The target is the minor tail protein: MKLDTRSATERAKLDIANLWSGGHIGLHTAQWGYKVVEQLFTPDTVYASIAPDNGDLTFYWRGGDRSVHLDLFSDKTCWMAATRPGKRFKHYSRDGEIADWMRDELADFSAAIEAANPNWREQEL

The starting binder is a nanobody, numbered sequentially like the target: EVQLLESGGGLVQPGGSLRLSCAASGFTFSTLAMSWVRQAPGKGPEWVSGINASGGNTYYADSVKGRFTISRDNSKNTLYLQMNSLRAEDTAVYYCAKLVYDSSIGDLFEYRGQGTLVTVSS

All structures and changes in binding described here are predictions, not measurements.

What happens when binder edits M34Y in CDR1 and G50L in CDR2 are made to the starting design, which has no reliable pose on the target? Predicted binding is reduced, and the starting design remains the parent. The candidate cannot be placed reliably either, so contacts offer no explanation.

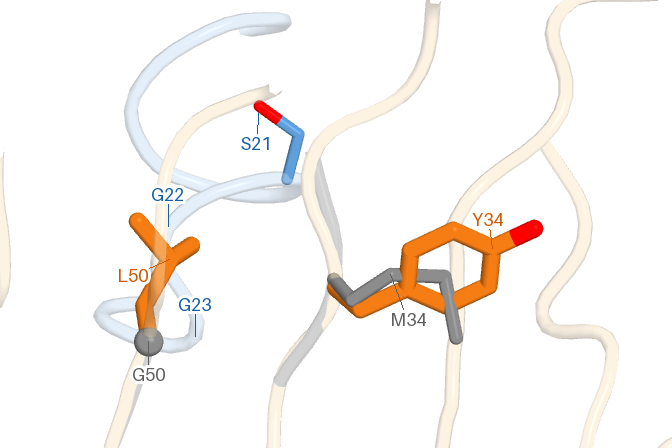
M34Y and G50L near target S21, G22 and G23, with the old binder laid onto the new pose (old side chains gray, new ones orange, target residues blue). In every panel, a dashed line is a polar contact in that particular model; the description keeps to bonds found in a majority of the models.

How do the CDR3 edits D107H and F109S fare in the same unplaced parent? Predicted affinity rises sharply, and this candidate becomes the parent. A credible pose emerges, with H107 grazing target Q31 and S109 grazing target L27. Shedding a bulky ring or a charge may let the loop settle, though neither edit is tested alone.

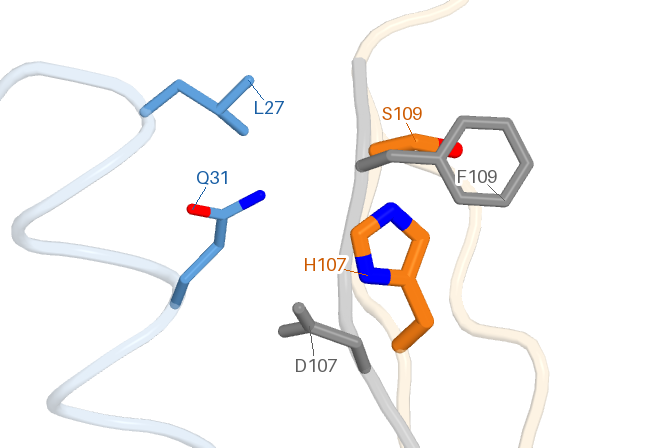
D107H and F109S beside target L27 and Q31.

Binder A33 lightly contacts target A17, N18, W20 and S21, while E110 rests against target W20 and L27. What do A33Y and E110I do? They are predicted to destabilize the complex severely and are dropped. No dependable pose remains, perhaps because tyrosine crowds the target helix or isoleucine cannot replace the longer, polar glutamate.

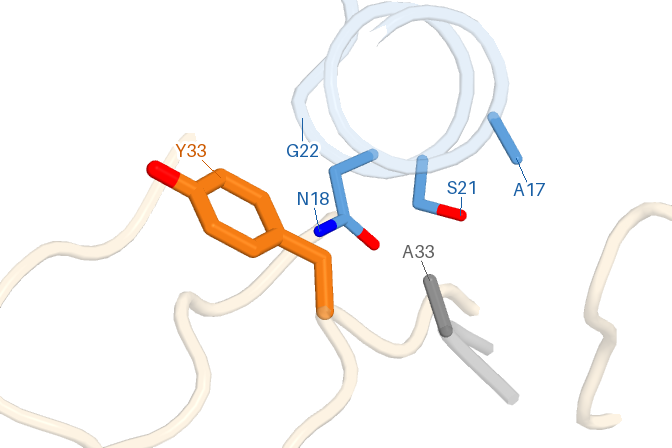
A33Y with target A17, N18, S21 and G22.

What follows from M34D, where methionine only brushes target W20 and S21? The modelled interface improves, and the edit is kept. Aspartate itself makes little contact with those two residues, but binder L32, A33 and Y59 now pack against target A17, W20 and S21, respectively. The benefit therefore seems indirect, possibly through a repositioned CDR1.

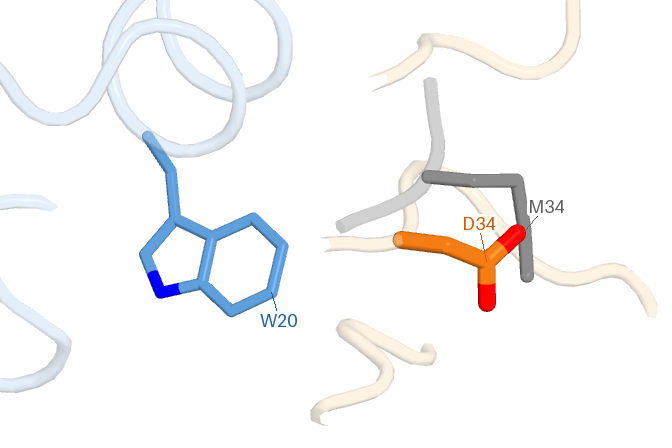
M34D near target W20.

Binder Y59 in CDR2 lies against target S21 and G22. What does Y59A do? Predicted binding is essentially unchanged, and the parent keeps its tyrosine. Alanine retains only a faint contact with target G22, suggesting that the ring's packing contributes little.

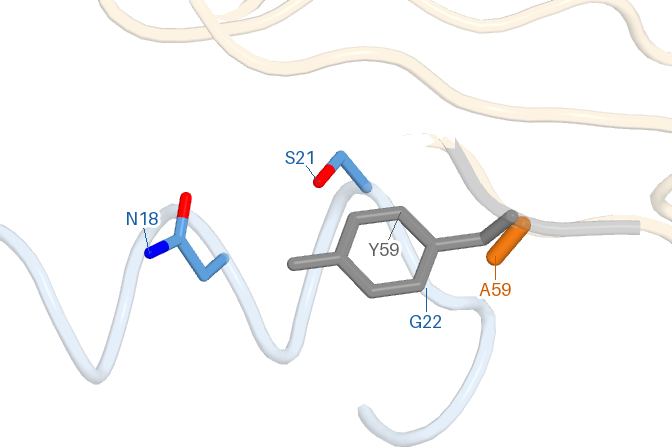
Y59A with target N18, S21 and G22.

What about N52S, at a CDR2 position that just reaches target N18? Predicted affinity holds about level, so the parent stands. Serine skims target N18 and S21, and one small polar residue probably serves as well as another at such a loose contact.

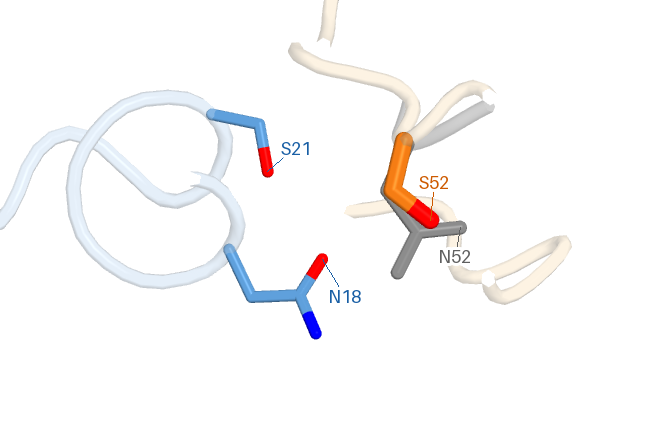
N52S beside target N18 and S21.

Binder G50 makes a glancing contact with target S21. How does G50N compare? It underperforms badly in silico and is discarded. The candidate has no trustworthy pose, which suggests that the site lacks room for asparagine or depends on glycine's backbone freedom.

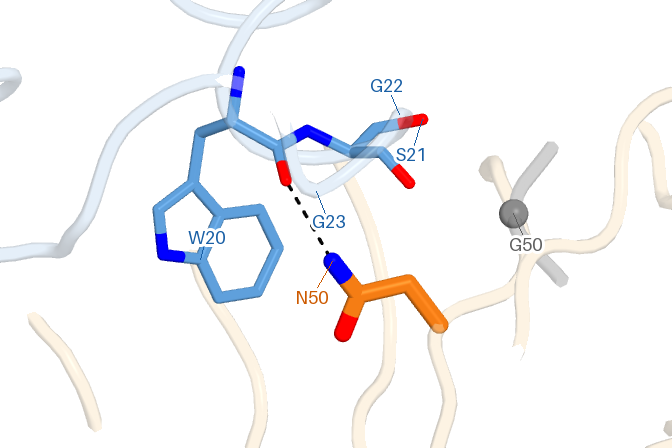
G50N with target W20, S21, G22 and G23.

Binder D34 grazes target W20 and S21, G56 has no lasting contact, and H107 brushes target Q31. What comes of combining D34M, G56S and H107D? The modelled interface deteriorates greatly, and the parent is retained. D107 packs against target Q31, S56 stays free, and M34 only skims target S21. The packing that binder L32, A33 and Y59 gained with M34D disappears, making that reversal the likeliest cause.

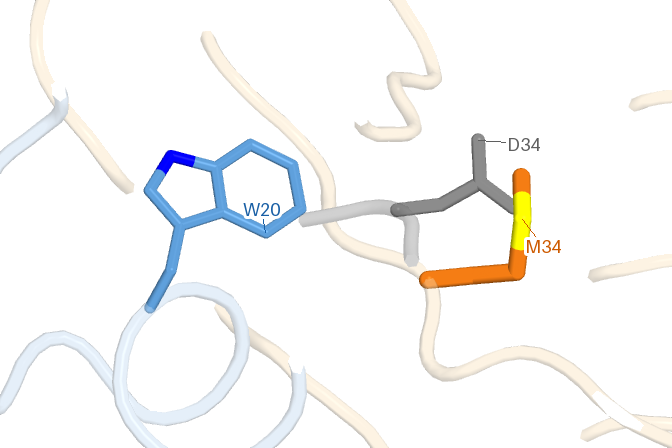
D34M near target W20.

Binder L108 nestles against target A30, Q31 and Y34, with a backbone hydrogen bond to that glutamine, while N52 just reaches target N18. What is the effect of N52H with L108F? Predicted affinity falls steeply, and neither edit is kept. The binder can no longer be placed with confidence. Phenylalanine may overfill the leucine's site, although histidine could also be responsible.

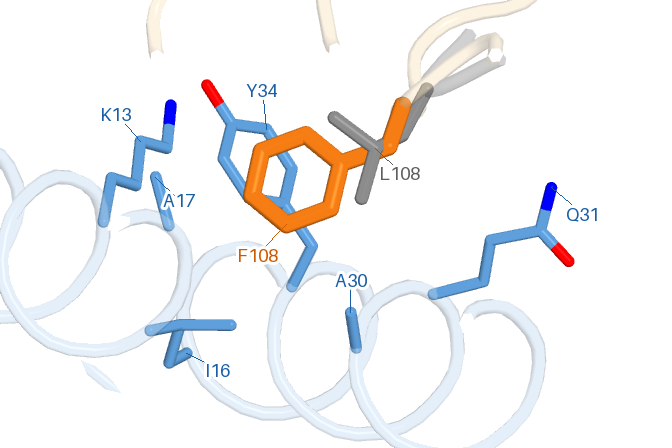
L108F among target K13, I16, A17, A30, Q31 and Y34.

Binder A33 now sits against target W20 and S21, and E110 hydrogen-bonds to target W20 while packing against it and target L27. How do A33L and E110F fare? Predicted binding is greatly reduced, so the parent stays. No reliable pose is found. Phenylalanine cannot accept the hydrogen bond as glutamate does, and leucine may be too large for alanine's space; either could explain the result.

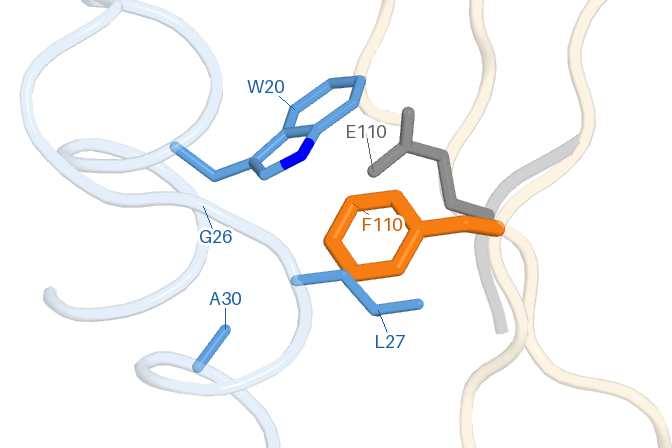
E110F, laid onto the parent's pose, with target W20, G26, L27 and A30.

Binder A97 packs against target W20, H107 lightly meets target Q31, and G56 has no steady partner. What do G56S, A97I and H107D do together? They are predicted to stabilize the complex, and all three pass into the new parent. I97 lies against target W20, D107 packs against target Q31, and S56 remains free, while binder L32 loses its packing with target A17. Isoleucine may cover the tryptophan more fully. The other two edits also appeared in the poor D34M candidate, which points toward A97I without isolating it.

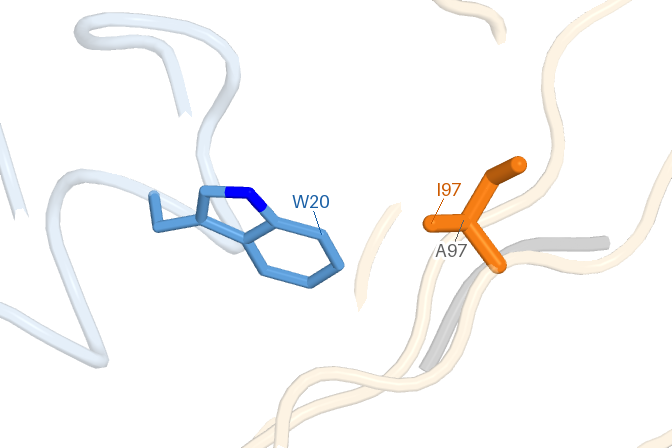
A97I beside target W20.

What if A33F and E110D are combined, where A33 rests on target W20 and E110 both hydrogen-bonds to that residue and packs against it and target L27? The candidate underperforms by a wide margin in silico and is set aside. The pose shifts: F33 lies against target A17, N18 and S21, and D110 keeps the packing but loses the hydrogen bond. Binder W47 trades target G23 for packing and a hydrogen bond with target S21, and N52 gains target L14, but S35 and Y59 lose their packing with target W20 and S21, respectively. The larger ring may displace the binder, and aspartate may be too short to bond with the tryptophan.

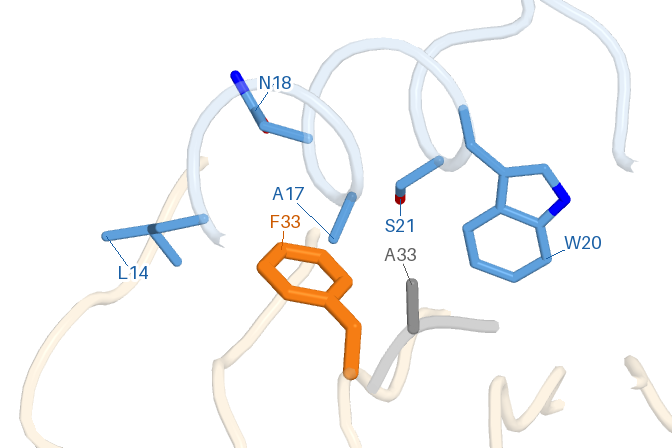
A33F with target L14, A17, N18, W20 and S21.

Binder D34 skims target W20 and S21, and Y59 lies against target S21 and G22. What results from D34E and Y59R? Predicted binding is about the same, and the parent is unchanged. E34 keeps the light contacts, R59 packs against target G22 and H24 and hydrogen-bonds to the latter, and binder W47 gains packing with target S21. Position 34 stays acidic and position 59 seems tolerant, so a new hydrogen bond need not bring a net gain.

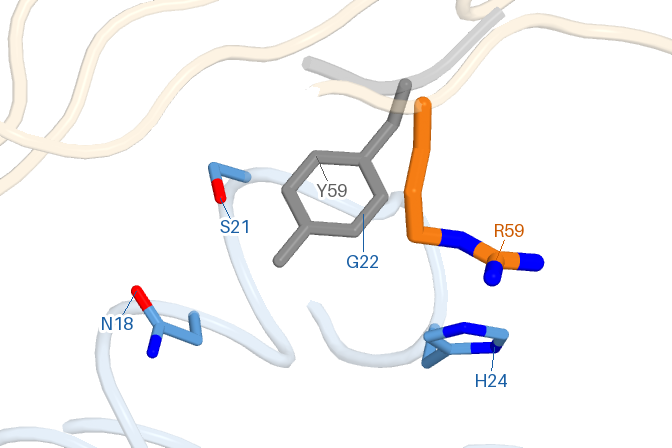
Y59R with target N18, S21, G22 and H24.

Binder S35 and L99 both pack against target W20, and L99 also meets target A17. What do S35N and L99F do? Predicted affinity falls sharply, and both are dropped. With no dependable pose to inspect, crowding around the tryptophan is only a plausible explanation.

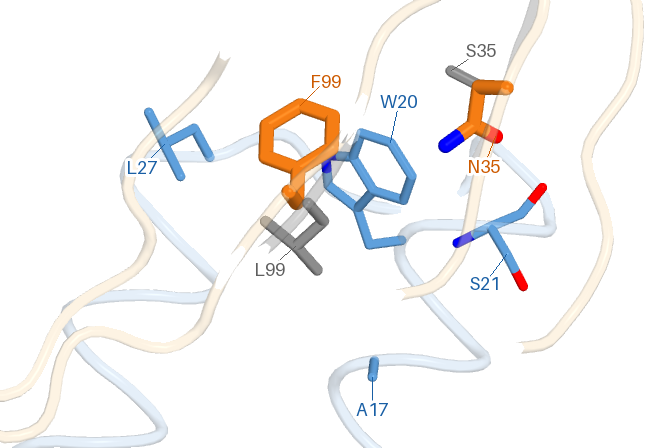
S35N and L99F, laid onto the parent's pose, with target A17, W20, S21 and L27.

How do A33L, S35L and L99Y fare, given that all three old residues lie against target W20 and L99 also contacts target A17? The modelled interface deteriorates severely, and the parent is kept. The candidate has no convincing pose. Each edit adds bulk, so the space around the tryptophan is probably overfilled, though no single edit can be blamed.

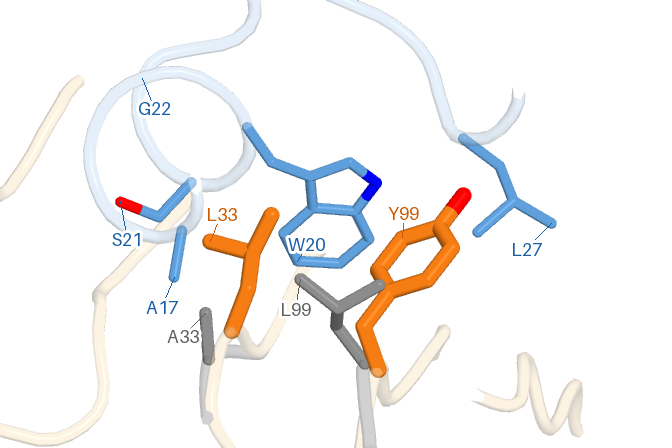
A33L and L99Y, laid onto the parent's pose, with target A17, W20, S21, G22 and L27.

The best design carries M34D, G56S, A97I and F109S, has a confidently modelled interface, and far outperforms the starting design in silico: EVQLLESGGGLVQPGGSLRLSCAASGFTFSTLADSWVRQAPGKGPEWVSGINASGSNTYYADSVKGRFTISRDNSKNTLYLQMNSLRAEDTAVYYCIKLVYDSSIGDLSEYRGQGTLVTVSS

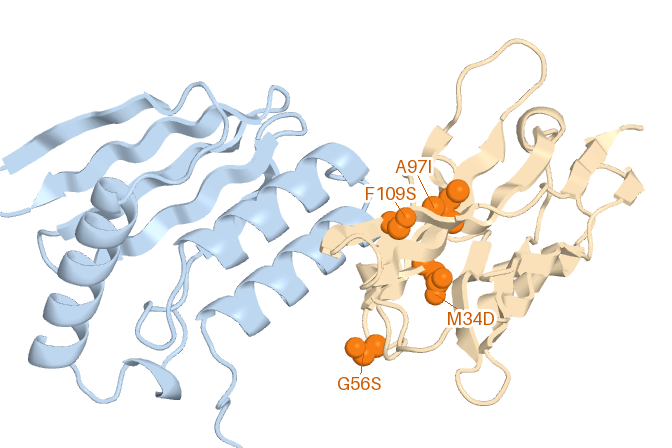
The final complex, with the target pale blue, the binder pale orange, and the side chains from M34D, G56S, A97I and F109S as orange spheres.

The predictions favor a binder that fits closely around target W20, with small side chains at binder positions 33 and 35, aliphatic I97 and L99, and E110 long enough to hydrogen-bond to the tryptophan while packing against target L27. At a second patch, binder L108 meets target A30, Q31 and Y34, supported by Y101 on target Y34 and D107 on target Q31. Framework W47 covers target G22 and G23.

They also favor glycine at binder position 50, an acidic residue at 34 and, less certainly, serine at 109, although none makes much direct contact. Position 59 tolerates quite different side chains, and 52 accepts serine. The edits to avoid are those that add bulk at 33, 35, 50, 99 or 108 or replace E110, bearing in mind that most were tested only in combination.